Client: The target is a bacterial DUF3806 domain-containing protein: MEQRVEAPNDEDLARIERQREWVRGHFEPASQPLYEEYDQKLRLLDAILQNGWIEPSETWKLQSLGITLGDAFVQRCGFEWVSVEDEYGRDPALRLPGTTIILYPLTMISKRVERGESVDVYSLIDGVAQKADELRASLQQPT

The starting antibody Fv, numbered sequentially along each chain, is: VH: QVQLVQSGAEVKKPGASVKVSCKAFGYISTNLAMHWVRQAPGQGLEWVGWIIPLIRATNYAQKFQGRVTMTRDTSISTAYMELSRLRSDDTAVYYCARLSNRRSKEYIWGQGTMVTVSS VL: DIQMTQSPSSVSASVGDRVTIACRASESVYSRLNWYQQRPGKAPQLLIYAASNLHSGVPSRFSGSGSGTDFTLTINSLQPEDFATYYCQQDSIESVTFGGGTKLEIK

Backbone model:
Amino acid sequence: MEQRVEAPNDEDLARIERQREWVRGHFEPASQPLYEEYDQKLRLLDAILQNGWIEPSETWKLQSLGITLGDAFVQRCGFEWVSVEDEYGRDPALRLPGTTIILYPLTMISKRVERGESVDVYSLIDGVAQKADELRASLQQPT
Amino acid sequence: QVQLVQSGAEVKKPGASVKVSCKAFGYISTNLAMHWVRQAPGQGLEWVGWIIPLIRATNYAQKFQGRVTMTRDTSISTAYMELSRLRSDDTAVYYCARLSNRRSKEYIWGQGTMVTVSS
Amino acid sequence: DIQMTQSPSSVSASVGDRVTIACRASESVYSRLNWYQQRPGKAPQLLIYAASNLHSGVPSRFSGSGSGTDFTLTINSLQPEDFATYYCQQDSIESVTFGGGTKLEIK
């Protein structure tokens, strides 16, 4: 089955927002606008992961952390939210505009946690940001 | 080893507020939550809430929503719990507690602060 | 908030007895269930973490079992120093809640 990449539909957007709201709600009410700040997303993700509250089997919660990581990728690296449909289903993902690069942030944290690995969200996003910058520069090079 | 030292006992009248402090000694730089737990005389343990000092994140037990405020001053490694509109059934020992580290699951507890609310 | 129901509220037993204390959560807490011992005038002390793991220095006569919503603490061959109040406690990002406690009295 051929993979289809398209803009998120209303159902996709509702799913993303519901999981975003769950993460954002961990800020105290007066501080929830901090979610919009790149560094505050990463600090919140790190704090949630450090306190050991989420079991590897709690997929929805781990995916919600992945949504917030995805928002950070949009903000830092210029990715855009898309939906990917294939033989395995339909999921939110990130595309780097002008390229064929797709990231699947919903599983980036969960896969590592399921394997018993520690997660350093700062290193993870810095690594992707560096790679995205390199690819952007190579595509813009004059011949 | 982390050690938590709390402020001294308080006597308050109904309707007043109380602010209990909890200073950490031997602090390890982490994003671990500081919990507040109380125990009324002859009663069980009751969780009040937690604060993660480094990121202004809090979570309060539903019973205390609107009456409790948890704050911190990271420059002096101190967390605070303020409870307002006190009533006689708020009389309790208030403890701060936090995980010693993520892997041990052991809480380090403060010595407790007795708060007495009487008319 | 997740409710933790602990039973019995008190128990009288003799040295050498086997005592079992139950804890029920209003919804699944997976294995994030701890057991604490509290002596009068003292802060609680951890006995069991993650439902079944003995904390360092805890005698092997203590054991925990269960997952999901139903958990038990068992004390085999009760000793005089086990006279205390016992609490179950769940720990999640949404809340931390304790059971109502079980006061263990030596008969």

Consultant: Every structure and every effect on binding discussed here comes from computation, not from measurement.

Client: What does A to N at position 33 of VH do?

Consultant: It is predicted to be deleterious. In the starting design, our baseline, this CDR-H1 alanine rests against target W53 and makes a backbone hydrogen bond to target N51. Asparagine yields no reliable pose, so crowding is only a possible explanation.

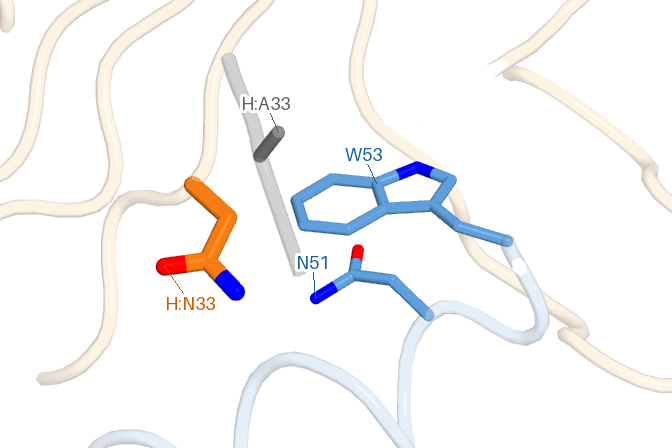
VH A to N at position 33 is shown near target N51 and W53, with the old side chain gray, the new one orange and target residues blue. Dashes in these pictures mark polar contacts in a single prediction; some don't hold up in repeat predictions, and the text doesn't count them.

Client: And S to L at position 92 of VL?

Consultant: That design ranks worse. The serine, in CDR-L3, only grazes target W53. Leucine may need more room than is available, but its placement is uncertain.

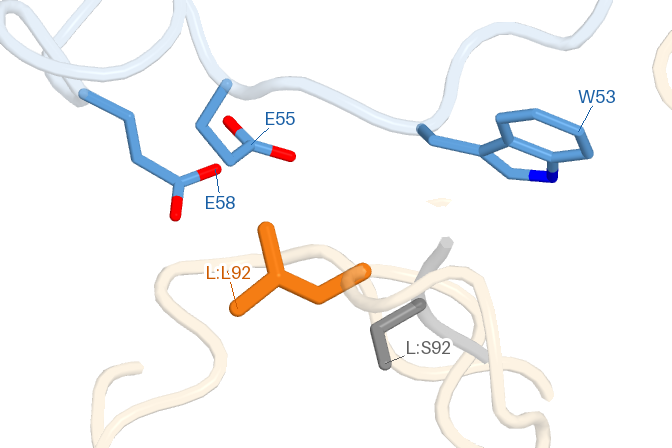
VL S to L at position 92 appears with target W53, E55 and E58.

Client: How about Y to N at position 30 of VL?

Consultant: It is predicted to weaken binding. The CDR-L1 tyrosine lies against target E55 and E58. The variant has no dependable pose, though a short amide would plausibly cover less of those side chains than a ring.

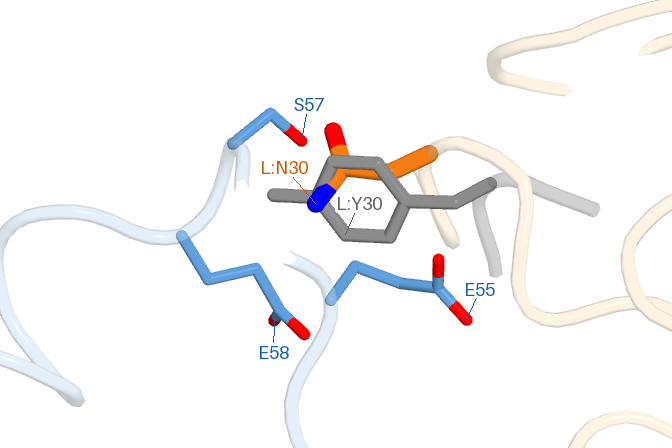
VL Y to N at position 30 is drawn with target E55, S57 and E58.

Client: What happens with W to I at position 50 of VH?

Consultant: It gives a poorer predicted binder. This CDR-H2 tryptophan meets target W53, and isoleucine probably cannot replace its broad aromatic surface. The new contacts remain unresolved.

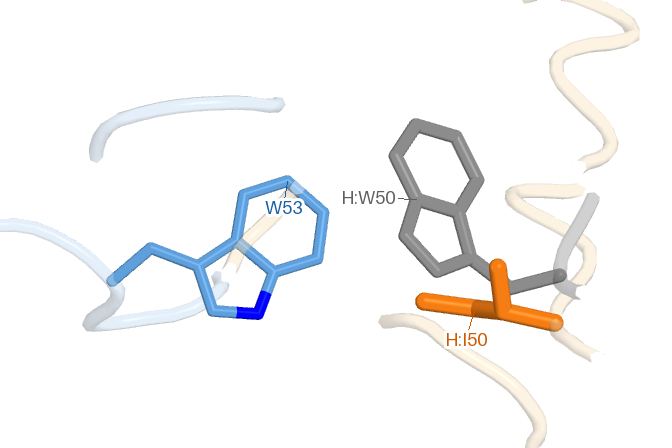
VH W to I at position 50 is shown beside target W53.

Client: And R to W at position 32 of VL?

Consultant: That is predicted to destabilize the complex. The CDR-L1 arginine touches target W53 and E55, hydrogen bonding to the backbone of the former and forming a salt bridge with the latter. Removing its positive charge may matter, although there is no trustworthy pose to check.

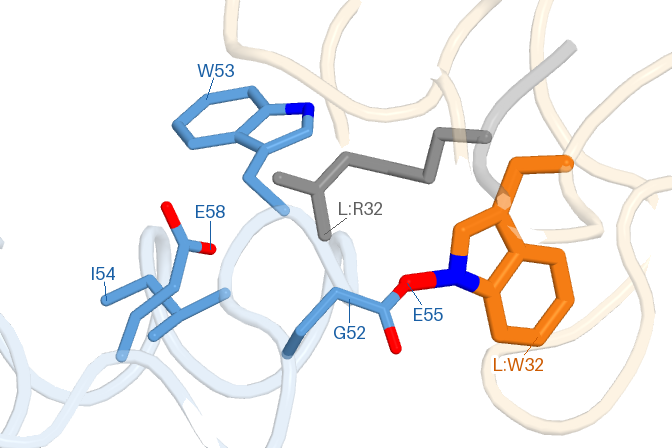
VL R to W at position 32 appears with target W53, E55 and E58.

Client: What about R to D at position 56 of VH?

Consultant: It ranks worse. In this baseline, the CDR-H2 arginine merely brushes target F27, E28 and S31, and the aspartate variant cannot be placed reliably. Such faint contacts do not explain the loss.

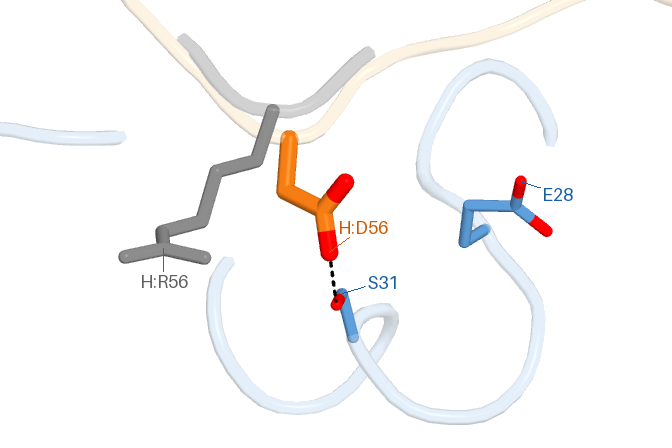
VH R to D at position 56 is drawn near target E28 and S31.

Client: How does S to W at position 92 of VL fare?

Consultant: It is predicted to be deleterious. Serine's light touch on target W53 again gives way to an uncertain pose. Since leucine and tryptophan both lose, I infer that bulk is unwelcome here.

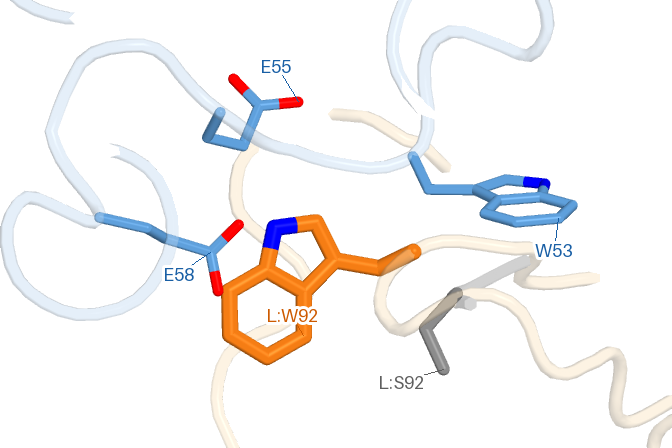
VL S to W at position 92 is shown with target W53, E55 and E58.

Client: And A to Y at position 33 of VH?

Consultant: This is a poorer predicted binder, with no convincing pose. Tyrosine, like asparagine, is larger than alanine and may not fit against target W53 while the backbone bond to target N51 holds.

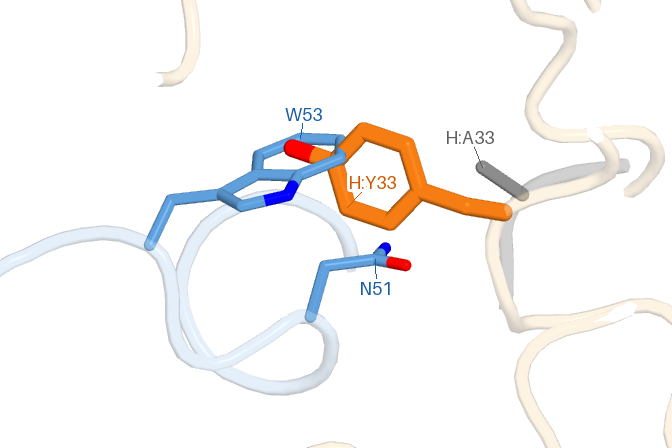
VH A to Y at position 33 is overlaid on the baseline pose beside target N51 and W53.

Client: What does D to I at position 91 of VL do?

Consultant: It is predicted to be beneficial, and this design becomes the baseline. The CDR-L3 aspartate hydrogen bonds to target W53, whereas isoleucine hardly reaches it. VL R32 also loses its salt bridge to target E55, so the contacts do not account for the gain. One possibility is that a charged carboxylate is costly to strip of water beside an aromatic ring.

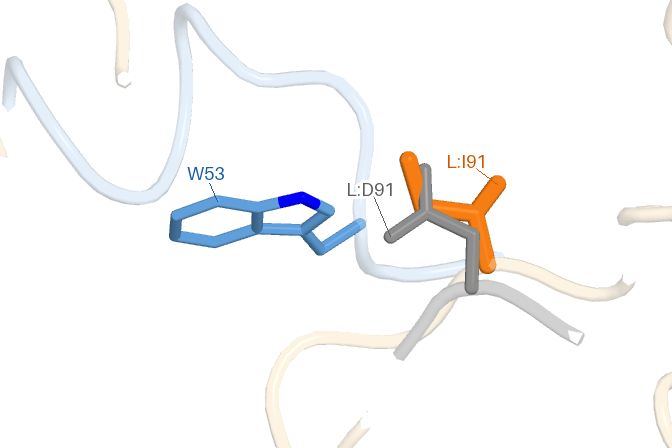
VL D to I at position 91 appears beside target W53.

Client: How about E to W at position 94 of VL?

Consultant: It ranks far worse than the new baseline. The CDR-L3 glutamate forms a salt bridge with target K61, which tryptophan cannot do. Without a reliable pose, either lost charge or added bulk could be responsible.

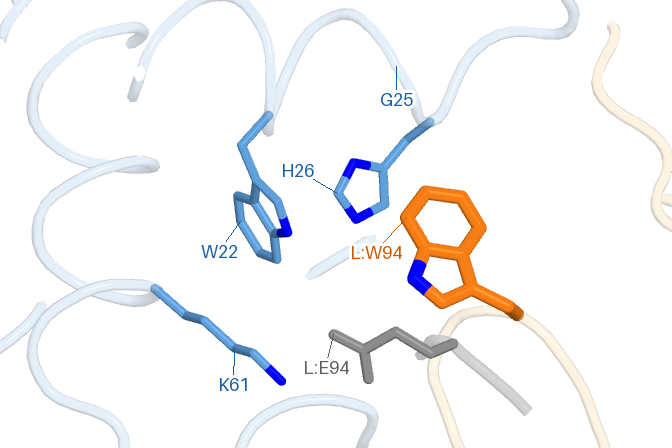
VL E to W at position 94 is drawn with target W22, H26 and K61.

Client: And E to A at position 94 of VL?

Consultant: It is predicted to weaken binding greatly. Alanine cannot pair with target K61 either, and its pose is also uncertain. With both a small and a large replacement losing heavily, the missing charge is the likelier cause.

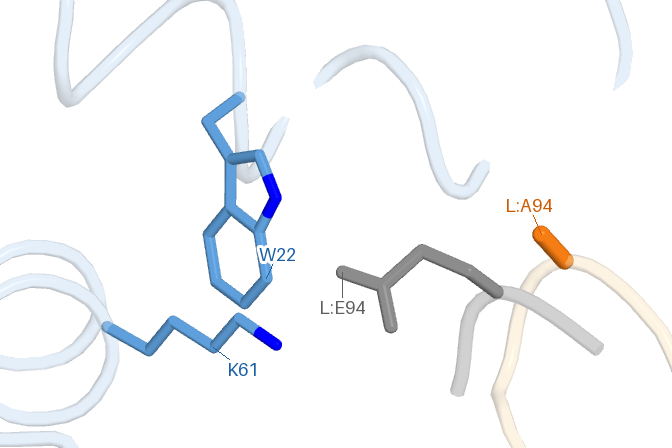
VL E to A at position 94 is shown near target W22 and K61.

Client: What comes of N to W at position 31 of VH?

Consultant: The design ranks worse. Both CDR-H1 residues contact target A47 and Q50 and make a backbone hydrogen bond to target N51. However, asparagine hydrogen bonds to target D46, while tryptophan only leans on it. That carboxylate appears to prefer a well-placed polar partner.

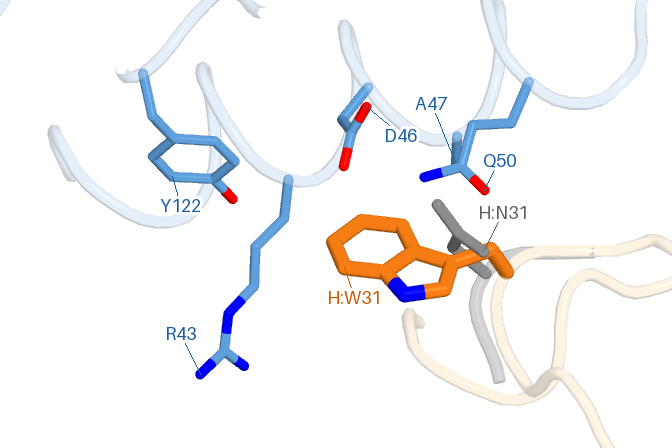
VH N to W at position 31 appears with target D46, A47 and Q50.

Client: What about L to P at position 99 of VH?

Consultant: It is predicted to be strongly deleterious. The CDR-H3 leucine sits against target N51, but proline keeps no consistent target contact, and VH N31 loses touch with target Q50. Proline's constrained backbone may reshape the loop and disturb its neighbours.

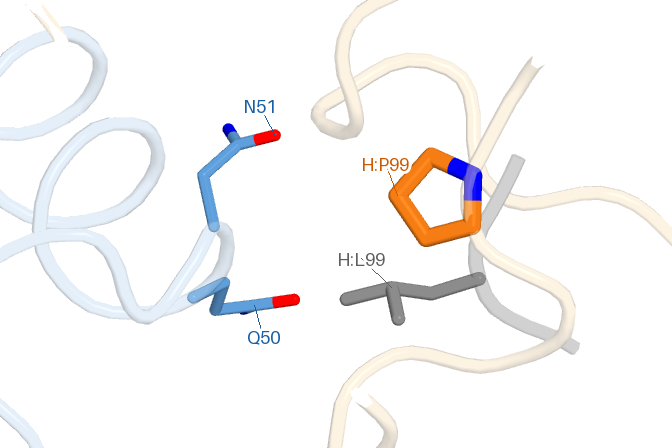
VH L to P at position 99 is drawn beside target Q50 and N51.

Client: And I to V at position 55 of VH?

Consultant: This mutation is predicted to strengthen binding and joins VL I91 in the baseline. Either CDR-H2 side chain nestles against R43 and L44 on a target helix, but with valine, VH R56 gains contact with target L34. Trimming one carbon may let the loop settle closer while retaining its hydrophobic contact.

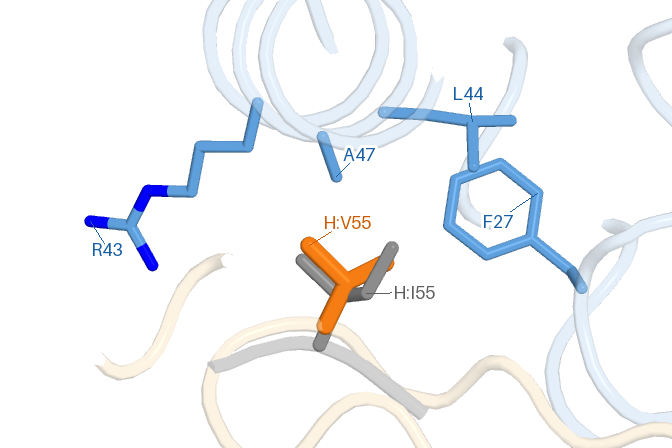
VH I to V at position 55 is shown with target F27, R43, L44 and A47.

Client: How does W to G at position 50 of VH fare?

Consultant: It is a far poorer predicted binder. Glycine gives up the contact with target W53 and makes no lasting replacement. VH I52 also parts from target A47, VH R56 from target L34, and VL I93 from target W22. Together with the isoleucine result, this suggests that the large ring supports the surrounding interface.

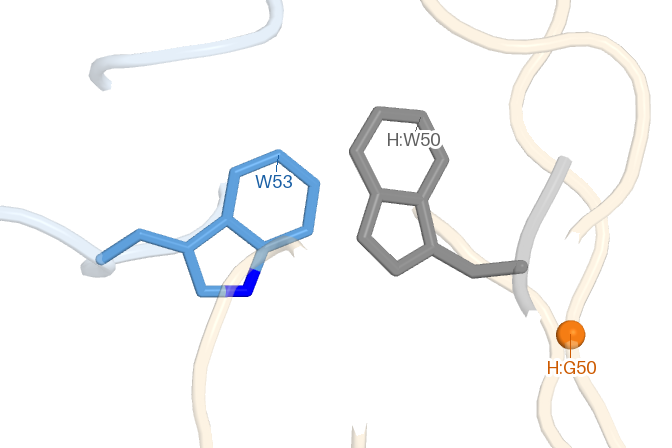
VH W to G at position 50 appears next to target W53.

Client: What does R to D at position 56 of VH do on this baseline?

Consultant: It is predicted to destabilize the complex. Arginine now lies along target E28, S31 and L34, with a hydrogen bond between its backbone and that of E28. Aspartate keeps all but the L34 contact and adds a hydrogen bond to S31. Meanwhile, VH T58 gains packing and a hydrogen bond with target E28, and VH W50 reaches target H26. Losing L34 and placing negative charge near E28 may outweigh these additions.

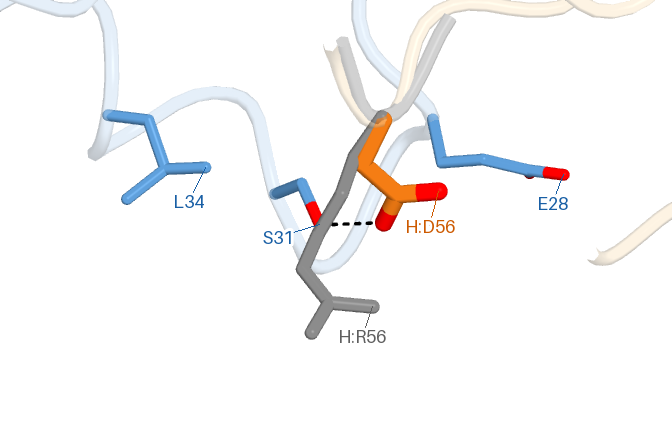
VH R to D at position 56 is drawn with target E28, S31 and L34.

Client: And Y to F at position 30 of VL?

Consultant: It is predicted to be neutral, so the baseline keeps tyrosine. Both rings rest on target E55 and E58. Given the loss with asparagine, the ring seems to matter more than the hydroxyl.

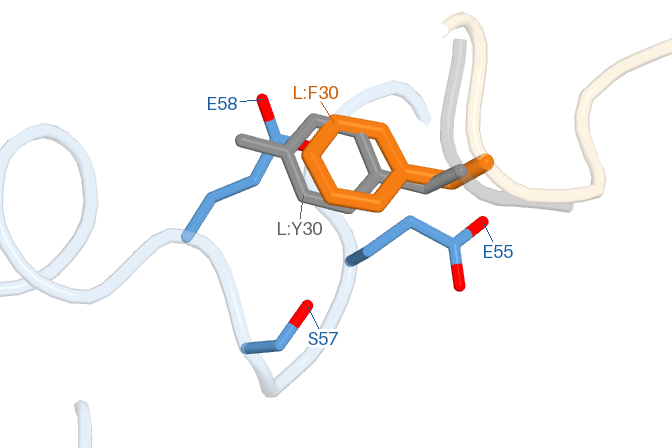
VL Y to F at position 30 is shown near target E55, S57 and E58.

Client: Which design is best overall?

Consultant: The one combining D to I at position 91 of VL with I to V at position 55 of VH. It ranks far better than the start, and its interface is predicted with moderate confidence. Its sequence is: VH: QVQLVQSGAEVKKPGASVKVSCKAFGYISTNLAMHWVRQAPGQGLEWVGWIIPLVRATNYAQKFQGRVTMTRDTSISTAYMELSRLRSDDTAVYYCARLSNRRSKEYIWGQGTMVTVSS VL: DIQMTQSPSSVSASVGDRVTIACRASESVYSRLNWYQQRPGKAPQLLIYAASNLHSGVPSRFSGSGSGTDFTLTINSLQPEDFATYYCQQISIESVTFGGGTKLEIK

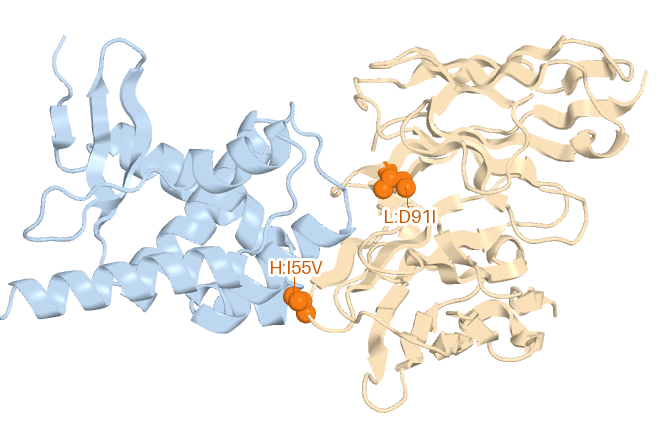
The whole final complex is shown with the target pale blue, the binder pale orange and side chains that differ from the start as orange spheres.

Client: What does this target want from a binder?

Consultant: The predictions favor a largely nonpolar surround for target W53: a broad aromatic at VH 50, a small residue at VH 33, and isoleucine over aspartate at VL 91. VH I52 and VL I93 also contact W53, though no mutation tests them. Along the helix spanning target R43 to N51, they favor a hydrogen-bonding asparagine at VH 31, a compact valine at VH 55 and leucine at VH 99.

Charge appears to matter around that core. The preferred residues are glutamate at VL 94 for target K61, arginine at VL 32, which pairs with target E58 in the final model, and arginine at VH 56 near target E28. An aromatic ring at VL 30 covers target E55 and E58.

The predictions argue against bulk at VH 33 or VL 92 and aspartate at VH 56, and most strongly against proline at VH 99, glycine at VH 50 or removing the negative charge at VL 94.